User: The target is arsenate reductase from a Porticoccaceae bacterium.

Target sequence: MTTIIYGINNCDSVQKAKRWLVENQIDFSFHDFRKDGLEHKLVLRWVGKIQWDLLLNRRGTTWRGIDQKIKNDIDGATIVNFLCDHPTVIKRPVLEHGDLLLVGFNEIDYMQLFK

Starting antibody Fv, with heavy (HC) and light (LC) chains each numbered sequentially: VH: EVQLQESGPSLVKPSQTLSLTCSVTGDSVSNRAWSWIRKFPGNKLEYMGYIRADGITYYHPSLKSRISITRDTSKNQHYLQLSSVTTEDTATYYCANLGRGYWGEGTLVTVSA VL: DIVLTQSPATLSVTPGDSVSLSCRASQSVSDFLHWYQQKSHESPRLLIKYASILESGIPSRFSGSGSGTDFTLSINSVETEDFGMYFCQQLLGLPLTFGGGTKLEIK

The predicted pose of the binder on its target:
């Protein structure tokens, strides 16, 4: 079963997640949005696993800087393009483990997933 | 908060099996990976292996034919067994969580006829 | 195996001196390197985690730096309680490995 962490390498929560995985001897690969890109296929896979609104960090500066008309148009049909256009709005990290997806780093959630 | 304590015999005869227990308090053995390490006379440290939160084990290749690491989640303990010991297995044995840097007090095991 | 080479093997100093201890890895371990102190008859004590993060309760005279293959533990103004063994440990590659240690002793 494969484990992939997605995010931006300089992000504190991404570093915490990677360290937790190493500490617990869980093999993983890291996909950096900035270096490795953020393809529509990848985001489409995520929104098939989780409600897309759970991926959005609505409390960050990226979200606050986006035009309200664009925000009002976000729906199931537009979400993939929106996330690809604004990758820093995505809560970080995204952990993909088999068919499961966790968003953000929470140690209790990680402990439960890898039991 | 998290404490680890090794227990078991301090003297083992050659060819016997060394059995040690690590008792964990302040955390559950099912929450993280737990390791065994030994320190030889002369201060050389050797990583022996781990047991993961899901029960999967890893053993150092040089020990793979002789080592077993197991756990009992109801007792919150994990165990080391090392078979066919020789005097070269004389060492202080530690259980640890190496990611967090938590170590037990260590237990000296002497292998002698 | 990832070999960790510590130098010097022994470092003789007077209290108040500042010192640096080296740990070099045979291949990159990124920042997955811990520094420990071990005094006679004691368990290892974590000083620095992930190359540069000071462990809670450790005096601020200890610091760590480096990434990849070259790592340094620094002690500013050595105190008498600091004498003992110091070793590095990598946690990226299996088997996990330890350095051979540096003995810090009084001159």

Model: All structures and effects here are computational predictions, unconfirmed by experiment.

User: What does LC I53T/L91K/L94A do?

Model: LC I53, L91 and L94 only graze target R19, V22 and Q25, respectively. Predicted affinity decreases sharply, and no reliable binding mode emerges. A charged lysine beside nonpolar target V22 may be costly, though any of the three mutations could contribute.

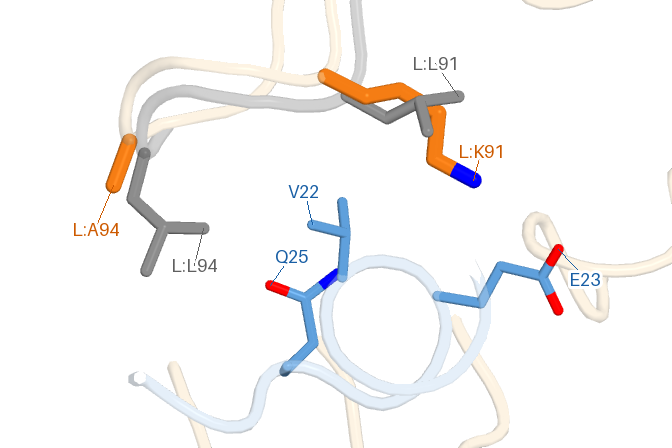
LC L91K/L94A is overlaid on the earlier pose near target V22, E23 and Q25, with old side chains gray, new ones orange and target residues blue. Only one of the repeated predictions is pictured each time, with dashes for its possible hydrogen bonds; the discussion ignores those that don't recur across predictions.

User: And HC Y50Q with LC L92G?

Model: HC Y50 rests against target Q25, while LC L92 has no lasting contact. The mutant is predicted to destabilize the complex severely, leaving its placement uncertain. Perhaps this interface is too weakly anchored to tolerate losing the ring while glycine loosens a loop.

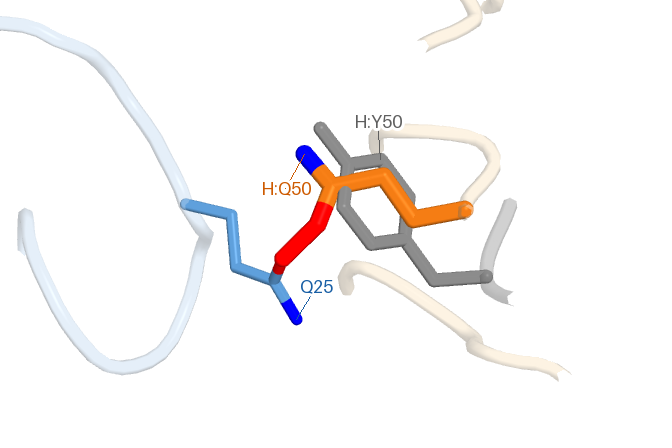
HC Y50Q is shown beside target Q25.

User: What about LC Y50W/L94R?

Model: LC Y50 lies against target R19 and E23, hydrogen bonding to the latter, and LC L94 skims Q25. Predicted affinity increases, and this becomes the working design. LC W50 trades the hydrogen bond for wider coverage that includes target V22, and LC R94 forms a salt bridge with target D27. Either gain may outweigh HC A33 losing its backbone hydrogen bond to target N24.

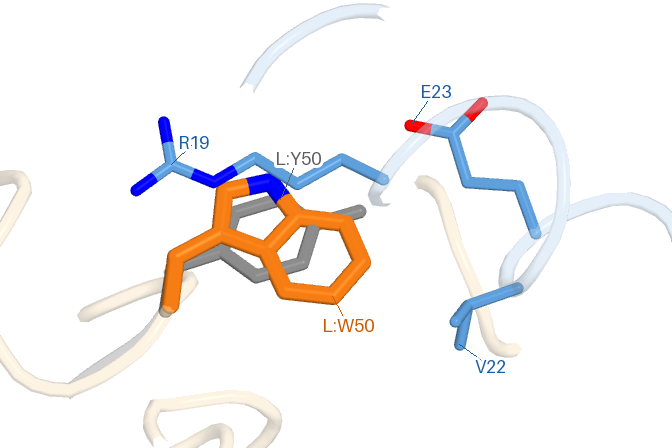
LC Y50W is shown with target R19, V22 and E23.

User: How does HC A33N/Y50H fare?

Model: HC A33 sits against target N24, and HC Y50 against Q25. The predicted effect is strongly negative. There is no dependable structure to explain it, although asparagine may fit poorly where a small nonpolar group sits.

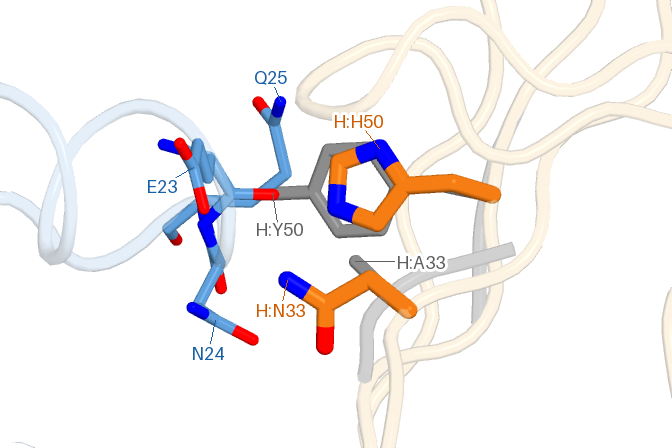
HC A33N/Y50H is overlaid on the earlier pose near target E23, N24 and Q25.

User: And HC Y50N/R52T?

Model: Both original residues press against target Q25, and HC R52 hydrogen bonds to its backbone. This mutant underperforms badly in silico and cannot be placed reliably. Shortening both side chains probably removes too much support around that glutamine.

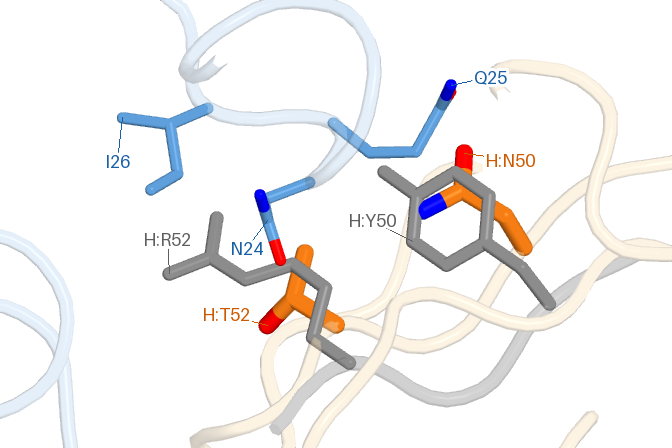
HC Y50N/R52T is shown with target N24, Q25 and I26.

User: What happens with HC R32T and LC L91T?

Model: HC R32 forms a salt bridge with target E107, and LC L91 brushes V22. The pair is predicted to impair binding greatly, with no clear pose. Losing the charge, the leucine's nonpolar surface or both could be responsible.

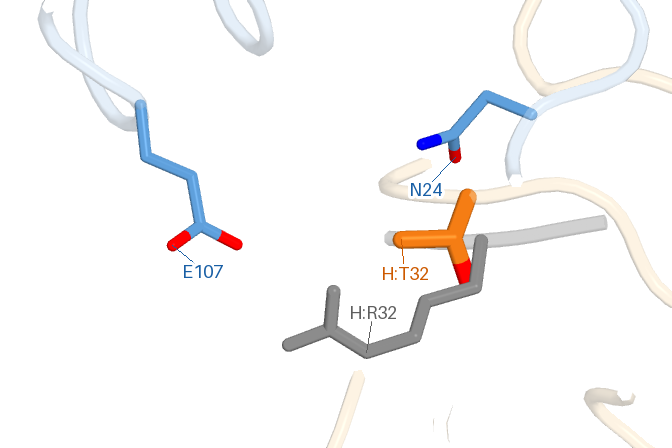
HC R32T is shown near target N24 and E107.

User: What about HC Y50N with LC F32L?

Model: HC Y50 contacts target Q25, and LC F32 covers V22. Predicted affinity decreases. Both replacements keep those contacts, and LC L32 adds target R19. However, HC R32 and R100 lose their salt bridges to target E107, and HC R52 loses its bond to the Q25 backbone. New contacts, including a hydrogen bond from HC Y47 to target Q25, apparently cannot compensate.

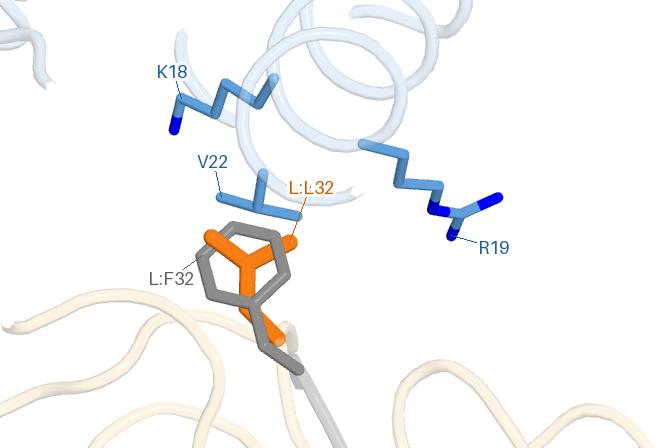
LC F32L is shown with target K18, R19 and V22.

User: And HC Y50F/R100T?

Model: HC Y50 meets target Q25, while HC R100 pairs with both E23 and E107. The predicted effect is negative. Phenylalanine preserves the Q25 contact, but threonine has no steady partner, so the lost salt bridges are the likelier cause.

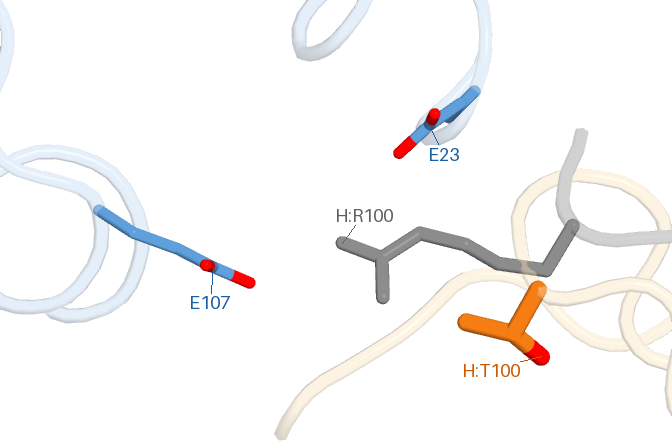
HC R100T is shown with target E23 and E107.

User: What does HC Y50G/G99F with LC L91A do?

Model: HC Y50 leans on target Q25, while HC G99 and LC L91 lightly touch E23 and V22, respectively. Predicted affinity decreases steeply. HC F99 settles against target V22 and E23, HC G50 hardly reaches Q25, and the antibody shifts. Despite new hydrogen bonds to target Q25, the links from HC R32 to E107, HC R100 to E23 and HC R52 to the Q25 backbone break. Moving this much bulk plausibly pulls the arginines out of register.

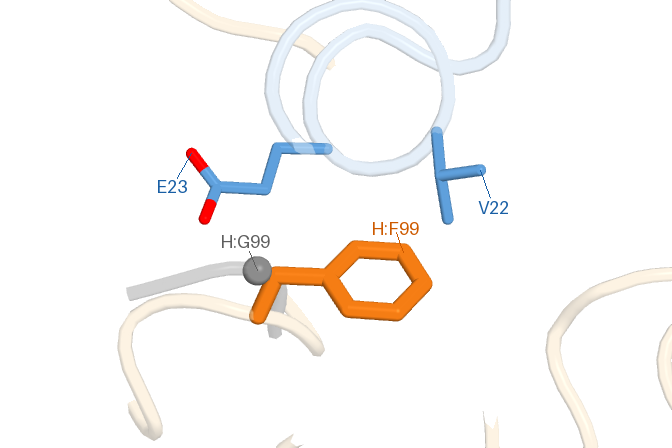
HC G99F is shown beside target V22 and E23.

User: How about HC R100K with LC I53Q/L96I?

Model: HC R100 bridges target E23 and E107, while LC I53 and L96 graze R19 and Q25. The mutant is predicted to destabilize the complex. The LC contacts stay marginal, and lysine holds target E23 but loses E107. Arginine's broad, forked tip seems better suited to engaging two carboxylates.

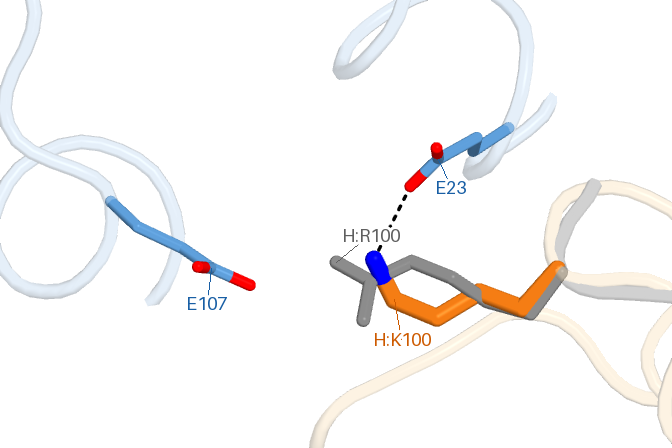
HC R100K is shown with target E23 and E107.

User: And HC N31D/G99V with LC R94H?

Model: HC N31 hydrogen bonds to target K115, HC G99 skims E23, and LC R94 pairs with D27. This mutant underperforms by a wide margin in silico and yields no trustworthy pose. Mostly neutral histidine would likely forfeit the salt bridge, and valine may crowd the HC loop, but their effects cannot be separated.

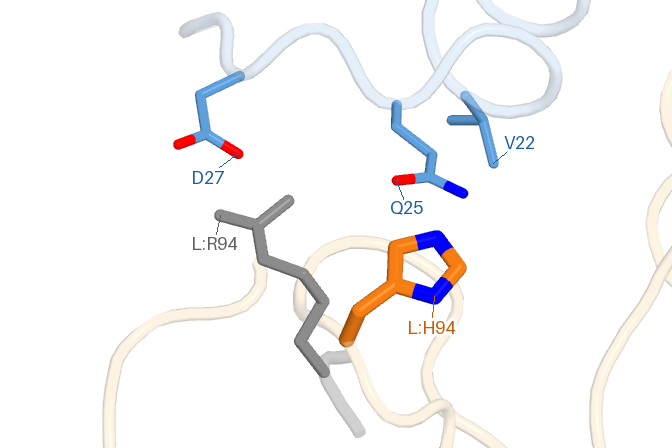
LC R94H is shown with target V22, Q25 and D27.

User: What about LC F32Y/W50Y?

Model: LC F32 touches target V22, and LC W50 spans R19, V22 and E23. Predicted affinity is essentially unchanged, so the working design stays. LC Y32 covers target R19 and V22, while the hydrogen bonds from LC Y50 to E23 and HC A33 to N24 return. The two aromatic arrangements appear roughly equivalent.

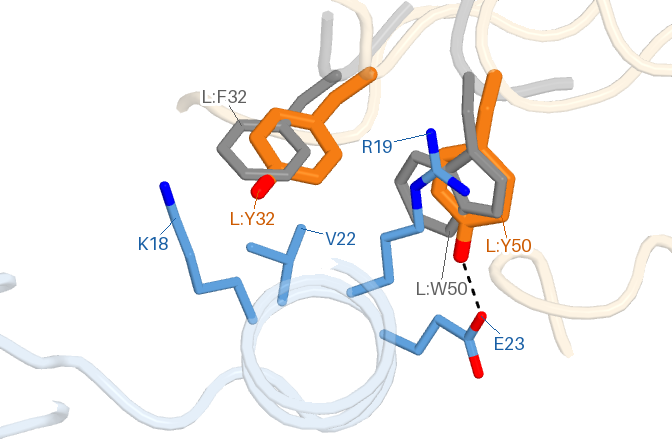
LC F32Y/W50Y is shown with target K18, R19, V22 and E23.

User: What comes of HC S30H with LC L91F?

Model: HC S30 has only glancing contact with target K115, as LC L91 does with V22. These mutations are predicted to impair binding severely. The geometry is unresolved, so crowding by the larger phenylalanine is only a guess.

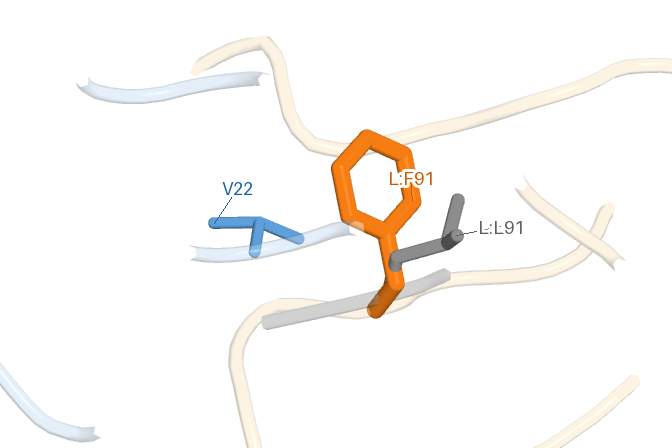
LC L91F is overlaid on the earlier pose beside target V22.

User: And LC D31S/I53W?

Model: LC D31 forms a salt bridge with target R19, which LC I53 just reaches. The predicted effect is negative. Tryptophan now lies against that arginine, but serine makes no stable contact, suggesting that added packing does not replace the charge pair.

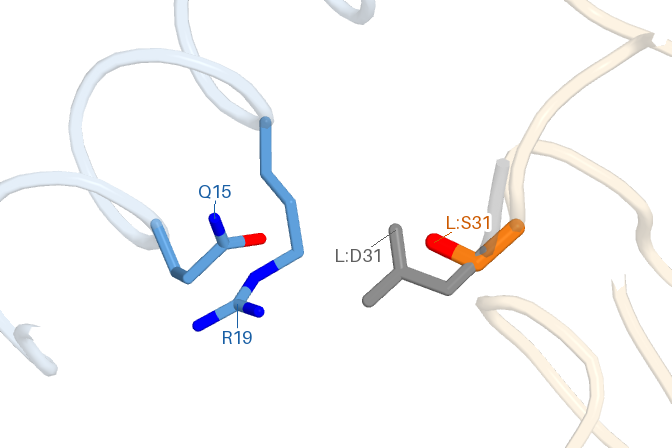
LC D31S is shown with target Q15 and R19.

User: How does HC A33V/Y50F with LC S30D fare?

Model: HC A33 and Y50 contact target N24 and Q25, respectively, while LC S30 has no regular partner. The mutant is predicted to improve binding and becomes the working design. HC V33 reaches both target residues, HC F50 keeps Q25, and LC D30 gains a salt bridge with target K18. Fuller packing and the new charge pair may both help.

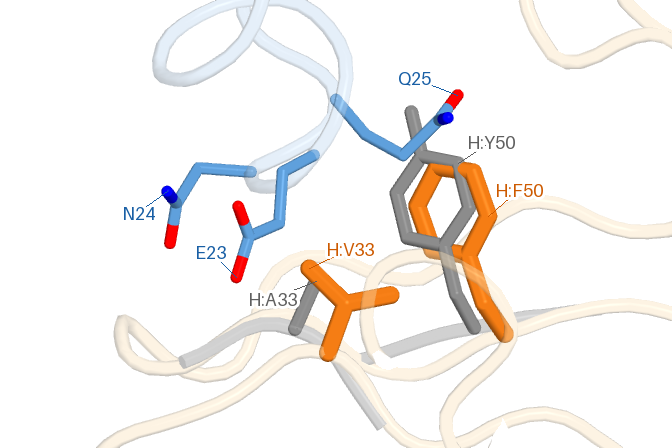
HC A33V/Y50F is shown with target E23, N24 and Q25.

User: What about HC F50Q with LC L92G?

Model: HC F50 rests on target Q25, and LC L92 still lacks a steady contact. This mutant outperforms the working design in silico and replaces it. HC Q50 keeps the packing and adds a hydrogen bond to target Q25, as one amide can with another. LC G92 has no lasting contact, but neighboring LC L91 now sits against target V22.

The same two replacements fare very poorly in the starting design. The mutations adopted since may hold the antibody firmly enough for this pair to become useful.

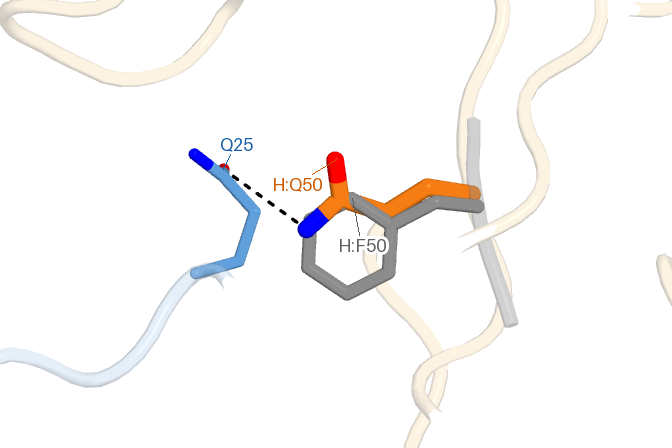
HC F50Q is shown beside target Q25.

User: Which design is best overall?

Model: The one carrying HC A33V/Y50Q and LC S30D/Y50W/L92G/L94R. It far outperforms the starting design in silico and has a confidently modelled interface.

Its sequence: VH: EVQLQESGPSLVKPSQTLSLTCSVTGDSVSNRVWSWIRKFPGNKLEYMGQIRADGITYYHPSLKSRISITRDTSKNQHYLQLSSVTTEDTATYYCANLGRGYWGEGTLVTVSA VL: DIVLTQSPATLSVTPGDSVSLSCRASQSVDDFLHWYQQKSHESPRLLIKWASILESGIPSRFSGSGSGTDFTLSINSVETEDFGMYFCQQLGGRPLTFGGGTKLEIK

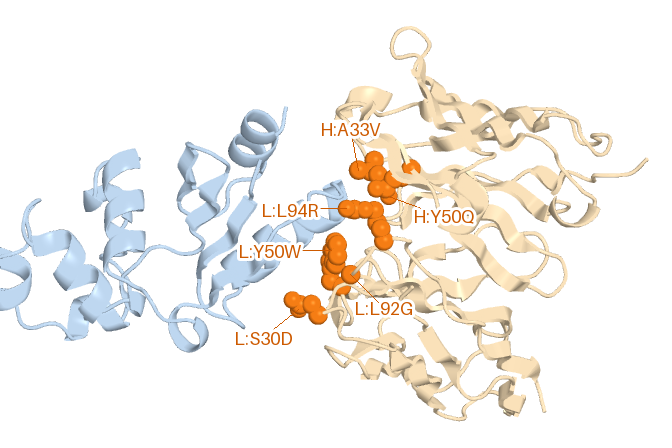
The whole final complex shows the target in pale blue, the binder in pale orange and side chains that differ from the start as orange spheres.

User: What does this target want from a binder?

Model: The predictions favor matched charges around a nonpolar patch. Acidic LC D30 and D31 meet target K18 and R19, and both hydrogen bond to Q15. Arginine suits HC 100, facing target E23 and E107, and LC 94, facing target D27. Aromatic rings at LC 32 and 50 cover target R19 and V22, with leucine at LC 91 alongside. Target Q25 is best surrounded by a compact nonpolar residue at HC 33, arginine at HC 52 and, at HC 50, a ring such as tyrosine or phenylalanine, or glutamine once the other anchors are present.

They disfavor mutants that remove salt bridges, replace LC L91, enlarge HC G99 or shorten HC 50 and 52 together. Every mutant combines mutations, so these preferences are inferences that may depend on the surrounding sequence.